Reading a nanobody interface with the UPF0225 protein HMPREF9710_00900

The starting design is a nanobody that sits against its target, the UPF0225 protein HMPREF9710_00900 from Pseudomonadota, mainly through CDR2 and CDR3. All structures and binding outcomes here are computed, not measured.

The target sequence: MSTRPTSPCPCGGPAFAQCCGPYLAGAALPPTAETLMRSRYTAFTLKDESYLVATWHPSTRPQEAIIDESEPMRWLGLEIKTALRLRQRKAELPDDPEQDPNRINEDSVEFVARFKVGGRAHRLHEVSRFVREPGPDGALRWFYLDGSFPDKK

The starting nanobody: DVQLVESGGGLVQPGGSLRLSCAASGFTIRKYNVGWFRQAPGKEREFIGAIFRIGHVIWYAYSEKGRFTISRDNSKNTLYLQMNSLRPEDTAVYYCAADKDYDIDWDYFDYWGQGTLVTVSS

In silico complex, binder last:
């Protein structure tokens, strides 16, 4: 067993208590779309359904259970595609930001999440969309909206 | 026998809304990747969006900017496409599709419905 004083966060960041832990515990709100995305990945690995529901935008939120315990799958890791995200955003940027006043409240994160089903490894490669809106308490926070396949031309 | 049957197509005015349904039989829709595609006359088939079988991840073609919403009702084994603010360029045959593969290639799904025609015209 690794006995380092702190365990790495499932999302690949620093120690859990200094990475996704405060967000899953509700002690802080993720300050960026990337931080939210990392925290949602961690929630998937820990099967934290309530966090996934709470961070999902109401317009796209599932009306059924998100975690399916009957699936024999395990998450293996997360890779954020920051360099690809930058290049892709330049090529696929929306209209002039000056004509879209909500641009500061919209963002996307490209990632690869790896998982295993049975003895076989798989990957989920997604560009996830996020919006920043008031939550139930009125405070602005980021919500997951939906995703797309970044390799589709 | 895996079968998908679309319904709810028809004629609608620009700016209108329409909800398409896709009834599935022979399999449990929750255990499949399920999605919507469309094909306008003379055009290639276009991906609209899908629900991934793991994590309830929903993908949309980016071009819609939230006009379309995919949902499903597992108790009715049915997939839905809610289309709002319809435009003439949304005129197409709409297909639902299903696939079991965990490595989704949104150009290829194993099972397809016969399609339902949506016409957006004044």
């Amino acid at each position: 067993m690794s006995t380092r004083p702190t365990s790495p966060c499932p999302c690949g960041g620093p120690a859990f208590a200094q990475c996704c832990g405060p967000y899953l515990a509700g002690a802080a709100l993720p300050p960026t779309a990337e931080t939210l995305m990392r925290s949602r990945y961690t929630a998937f690995t820990l099967k934290d359904e309530s966090y996934l529901v709470a961070t999902w935008h109401p317009s796209t939120r599932p009306q059924e259970a998100i975690i399916d315990e009957s699936e024999p799958m395990r998450w293996l890791g997360l890779e954020i595609k920051t360099a690809l995200r930058l290049r892709q955003r330049k090529a696929e940027l929306p209209d002039d930001p000056e004509q879209d006043p909500n641009r500061i409240n919209e963002d996307s994160v490209e990632f690869v999440a790896r998982f295993k089903v049975g003895g076989r490894a798989h990957r989920l490669h997604e560009v996830s969309r996020f919006v920043r809106e008031p939550g139930p308490d009125g405070a602005l926070r980021w919500f997951y909206l939906d995703g797309s396949f970044p390799d589709k031309k | 026998d895996v079968q998908l049957v679309e319904s709810g197509g028809g004629l609608v005015q620009p700016g209108g809304s329409l909800r398409l349904s896709c009834a599935a039989s022979g399999f449990t829709i929750r255990k499949y990747n399920v999605g919507w595609f469309r094909q306008a006359p003379g055009k290639e088939r276009e991906f609209i969006g899908a629900i991934f079988r793991i994590g309830h991840v929903i993908w949309y073609a980016y071009s819609e900017k939230g006009r379309f919403t995919i949902s499903r009702d597992n108790s009715k084994n049915t997939l839905y496409l809610q289309m709002n603010s319809l435009r003439p360029e949304d005129t197409a045959v709409y297909y639902c599709a299903a696939d079991k593969d965990y490595d989704i290639d949104w150009d290829y799904f194993d099972y397809w419905g016969q399609g339902t025609l949506v016409t957006v015209s004044s």

Numbering runs sequentially along each chain, without an antibody scheme. The binder's Ile58 and Tyr60 form backbone hydrogen bonds with target Gly147, and Trp59 between them lies across the neighbouring surface. Binder Ile54 meets a hydrophobic patch of target Met73, Trp75 and Phe115, while binder Arg30, Arg53 and Arg72 pair with an acidic target loop carrying Glu64, Asp68 and Glu71. Each mutant is compared with the parent sequence, meaning the best design so far.

What does F52I, in CDR2, do? It is predicted to improve binding and is carried forward. Phe52 rests against target Phe115 and Leu124, whereas Ile52 has no lasting contact with the target. The contacts do not explain the gain, though a smaller side chain may let its neighbours settle more comfortably.

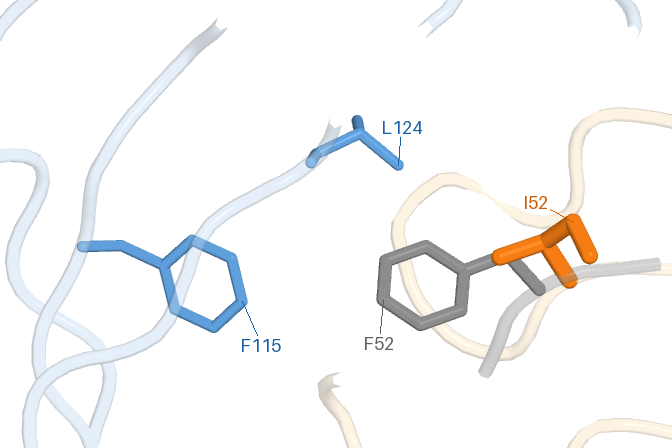
F52I beside target Phe115 and Leu124, with the old side chain gray, the new one orange and target residues blue. These views use one predicted model apiece and draw its polar contacts as dashes; the text counts only contacts that most of the models share.

How does I104P, in CDR3, fare? Predicted binding improves, and the mutant becomes the parent sequence. Proline lies against target Phe149 just as isoleucine does, but its surroundings change. Binder Phe47 now reaches Phe149 too, and binder Asp103 trades hydrogen bonds to target His122 and the Arg123 backbone for packing against Arg123. Proline restricts the backbone and may favor a better-fitting loop shape.

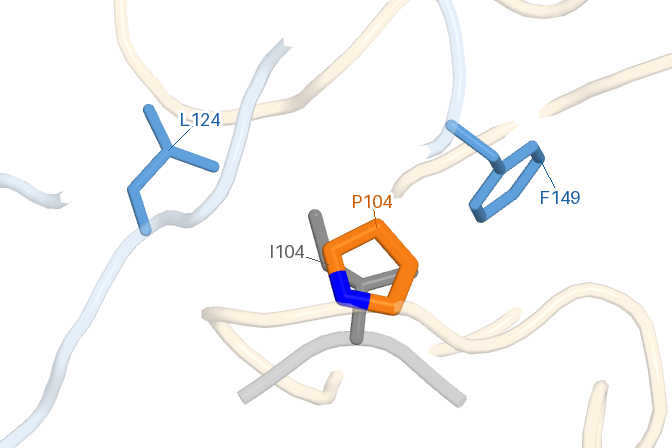
I104P with target Leu124 and Phe149.

What about W106P, further along CDR3? This mutation is predicted to improve binding and is kept. Both tryptophan and proline contact target Phe149, so the large indole appears unnecessary. The unchanged contacts leave the gain unexplained, although a stiffer loop is a plausible cause.

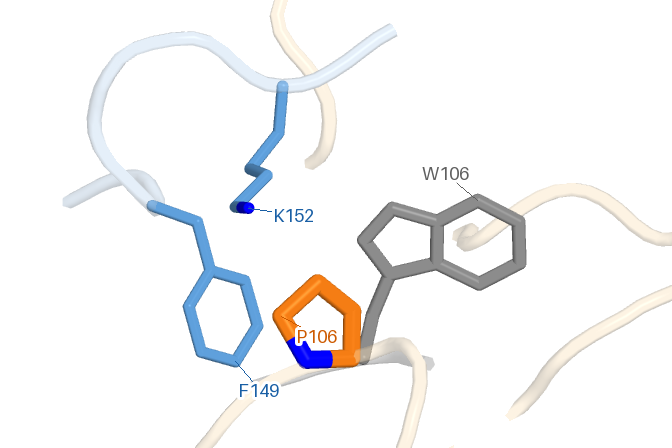
W106P with target Phe149 and Lys152.

What happens with D105F, between those prolines? It is predicted to impair binding greatly and is dropped. Asp105 only grazes target Phe149 and Lys152. Phe105 leans on Lys152, while binder Asp103 loses the salt bridge it makes to target Arg123 in the parent sequence. An acid probably suits the nearby lysine better than a bulky, uncharged ring does.

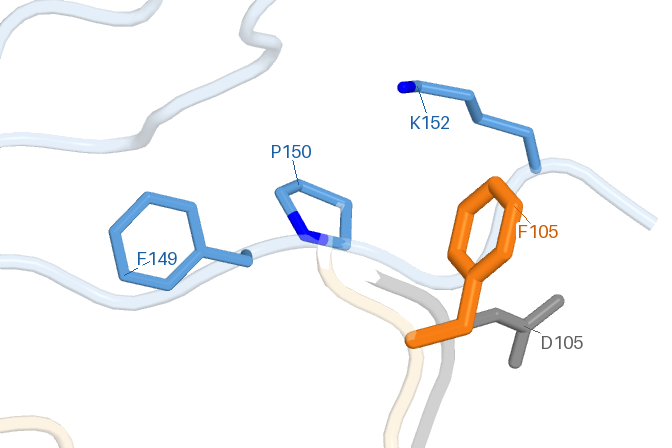
D105F with target Phe149, Pro150 and Lys152.

How does CDR3 respond to P104F? Predicted binding is much worse, so proline stays. Phenylalanine gives up proline's contact with target Phe149 and finds no stable replacement. Binder Asp103 loses its packing and salt bridge with target Arg123, returning to His122 and the Arg123 backbone. This is the arrangement seen with isoleucine, suggesting that position 104 steers its neighbour.

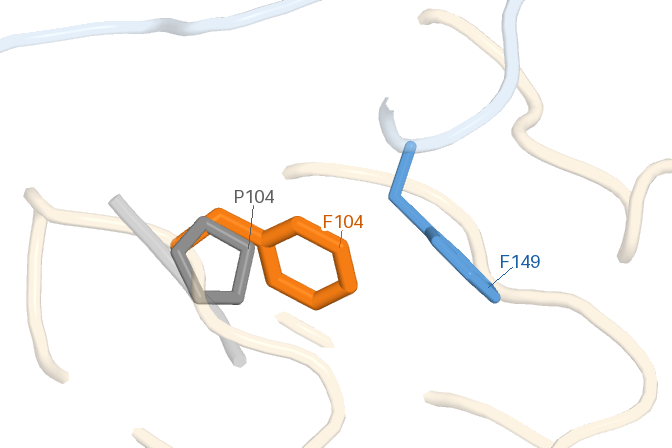
P104F with target Phe149.

Does I58R, in CDR2, make a difference? Predicted binding is about the same, and the parent sequence stands. Arginine loses isoleucine's contact with target Thr60 but retains the backbone hydrogen bond to Gly147. The main chain seems to matter more here than the side chain.

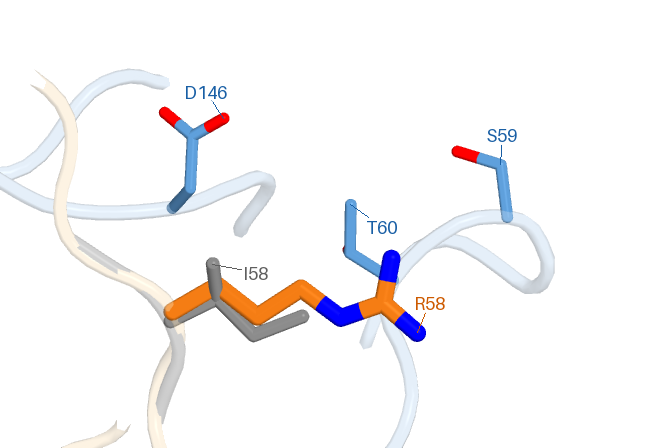
I58R with target Ser59, Thr60 and Asp146.

What follows from H56F in the same loop? It is predicted to impair binding and is set aside. His56 nestles against target Pro62 and Glu64, but Phe56 holds no consistent contact. The modelled pose also brings binder Lys65 near the like-charged target Arg129. A wholly nonpolar ring may be a poor partner for the acidic loop.

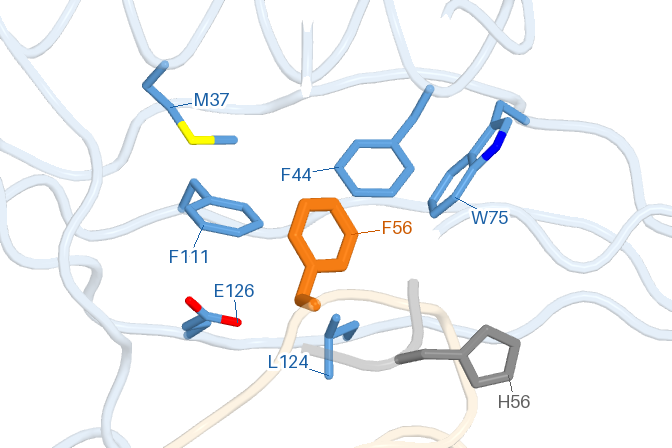
H56F, with the old binder overlaid on the new pose, near target residues including Phe44, Trp75, Leu124 and Glu126.

What is the effect of R30T, in CDR1? Predicted binding is essentially unchanged, and arginine is retained. Its salt bridge to target Glu64 gives way to a faint contact from threonine. That bridge therefore seems dispensable, as ion pairs competing with water often are.

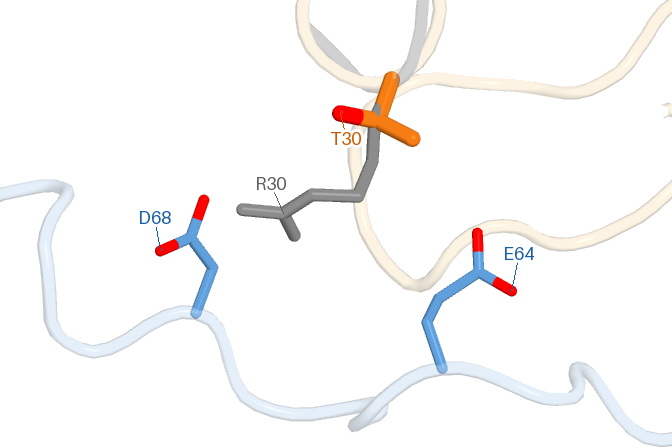
R30T with target Glu64 and Asp68.

Back in CDR3, how does P104M compare? It is predicted to impair binding severely and is discarded. Methionine only brushes target Phe149, and binder Asp103 again exchanges its salt bridge with target Arg123 for bonds to His122 and the Arg123 backbone. Branched, aromatic and flexible hydrophobic residues all trail proline here, which points to backbone shape as the likely requirement.

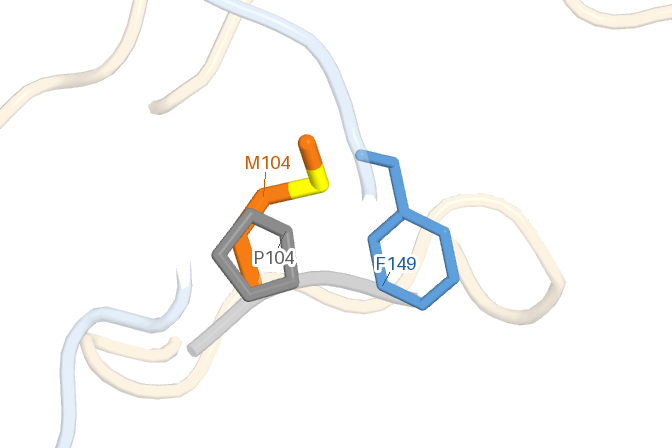
P104M with target Phe149.

What does R30Y do in CDR1? This mutant is predicted to impair binding and is not kept. Tyrosine loses the salt bridge to target Glu64 and merely skims Asp68. Threonine loses the same bridge without penalty, so the cost more likely comes from accommodating a large ring beside the acidic loop.

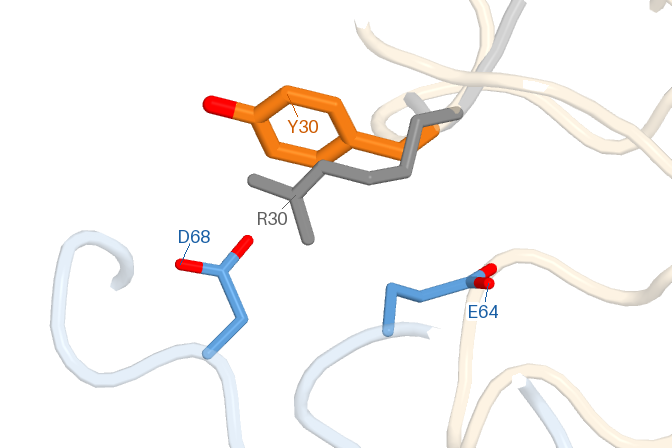
R30Y with target Glu64 and Asp68.

How does H56N, in CDR2, turn out? Predicted binding is impaired, and histidine remains. Asparagine hydrogen-bonds to the backbone of target Ala65 but gives up the packing against Pro62 and Glu64, and binder Arg30 loses its bridge to Glu64. Polarity alone appears insufficient, perhaps because asparagine covers too little of the target loop.

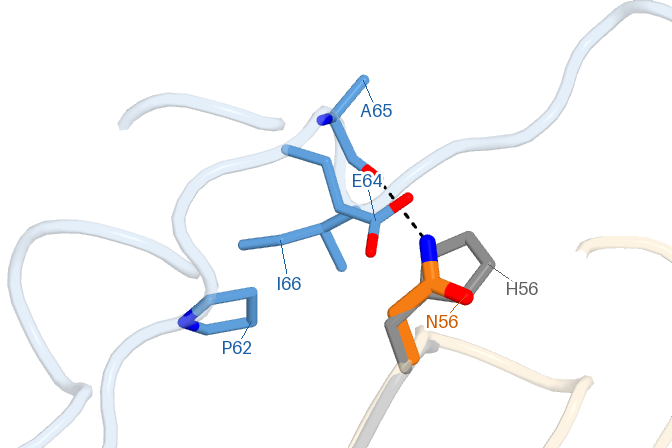
H56N with target Pro62, Glu64, Ala65 and Ile66.

What if G55N adds a side chain next door? It is predicted to impair binding, so glycine stays. Gly55 sits lightly against target Phe44, Trp56, Pro62 and Ile66, whereas asparagine presses on Phe44 and hydrogen-bonds to Glu126. Around it, binder His56 shifts from target Glu64 to Ile66, binder Val57 replaces Tyr60 against target Asp146, and binder Asp103 loses its salt bridge. The added bulk may disturb more than its new contacts repay.

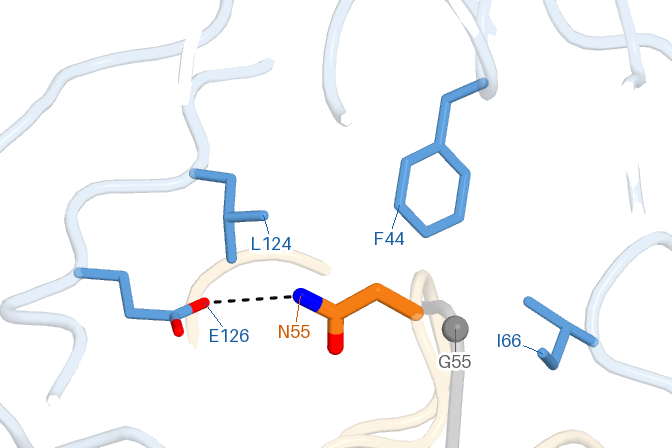
G55N with target Phe44, Ile66, Leu124 and Glu126.

And if W59G removes a side chain from CDR2? Modelled binding is impaired, and tryptophan is retained. Trp59 spans target Leu124, Glu126 and Gly147 through Phe149, with a hydrogen bond to Glu126, while glycine scarcely reaches that surface. Binder Ile52 and the backbones of Tyr60 and Tyr62 pick up target Phe149, but binder Pro106 lets go of it and Asp103 loses its salt bridge. The rearrangement apparently cannot replace the indole.

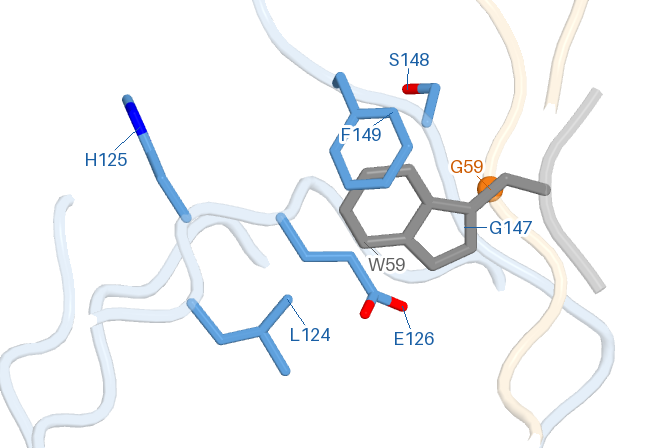
W59G with target Leu124 through Glu126 and Gly147 through Phe149.

What comes of F109L, in CDR3? Predicted binding holds level, and the parent sequence is unchanged. Phe109 touches target Phe149, whereas leucine makes no persistent contact. Other binder residues already surround Phe149, which may make this contact redundant.

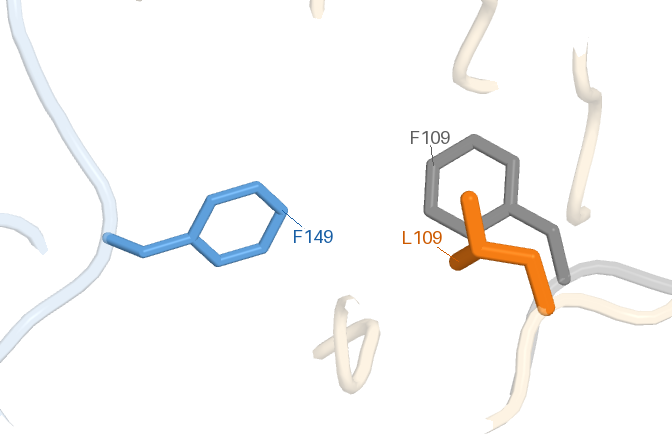
F109L with target Phe149.

Where does H56R, in CDR2, rank? It is predicted to bind about as well as the parent sequence and is not adopted. Arginine keeps the contacts with target Pro62 and Glu64, adds Ile66, and forms salt bridges to Glu64 and Asp68, while binder Arg30 loses its own bridge. Staying against this loop may be what separates arginine from phenylalanine and asparagine, though the extra charge brings no evident gain.

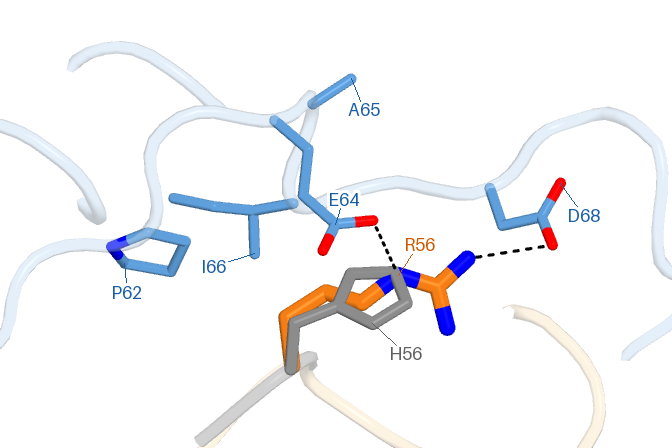
H56R with target Pro62, Glu64, Ala65, Ile66 and Asp68.

What does V57G do at the adjacent position? It is predicted to improve binding and is carried forward. Valine rests on target Trp56 and Tyr144, which glycine hardly reaches. Binder His56 moves from target Glu64 to Ile66, and Glu64 gains packing from binder Asn74 while losing its salt bridges to Arg30 and Arg72. These contacts offer no clear explanation, but glycine may let CDR2 seat with less strain.

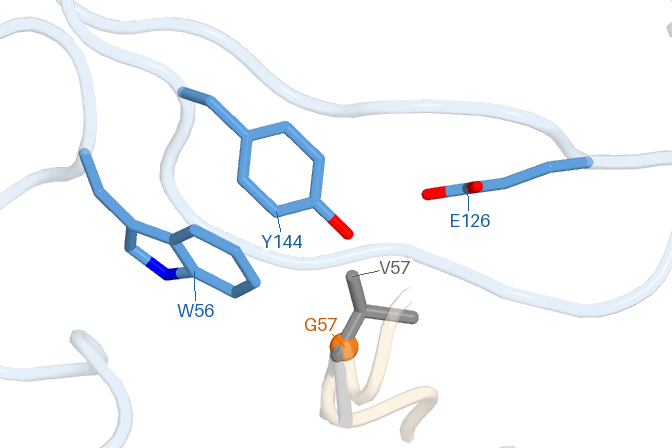
V57G with target Trp56, Glu126 and Tyr144.

The best design of the series combines F52I, V57G, I104P and W106P. It is predicted to bind far better than the start, and its interface is modelled with confidence.

Its sequence: DVQLVESGGGLVQPGGSLRLSCAASGFTIRKYNVGWFRQAPGKEREFIGAIIRIGHGIWYAYSEKGRFTISRDNSKNTLYLQMNSLRPEDTAVYYCAADKDYDPDPDYFDYWGQGTLVTVSS

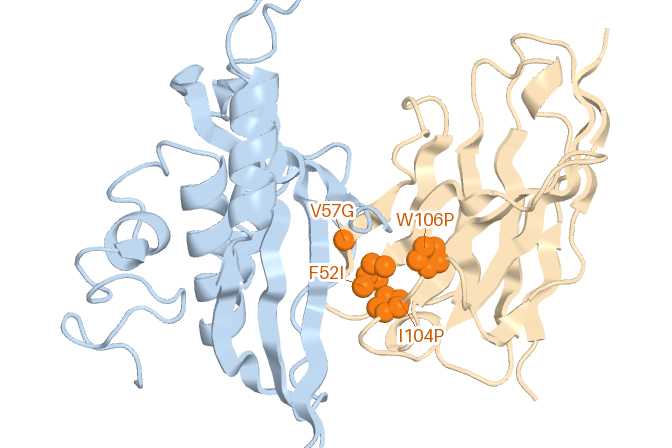
The whole final complex, with the target pale blue, the binder pale orange and side chains that differ from the start as orange spheres.

The predictions favor a binder whose backbone at positions 58 and 60 pairs with target Gly147, with Trp59 covering target Leu124 and Glu126. In CDR2 they prefer isoleucine to phenylalanine at 52, glycine at 55 and 57, and histidine or arginine at 56. In CDR3 they favor prolines at 104 and 106 against target Phe149, flanking Asp105, which joins Asp107 in pairing with target Lys152. Binder Ile54 and Tyr102 cover the hydrophobic surface around target Phe115, and binder Arg53 pairs with target Glu71, although no mutant tests these positions.

The predictions disfavor replacing the binder's Pro104, stripping away Trp59, placing asparagine at 55 or 56, and introducing tyrosine at 30 or phenylalanine at 56 or 105. On this target, well-fitting loop shapes appear to count for more than added bulk or extra salt bridges.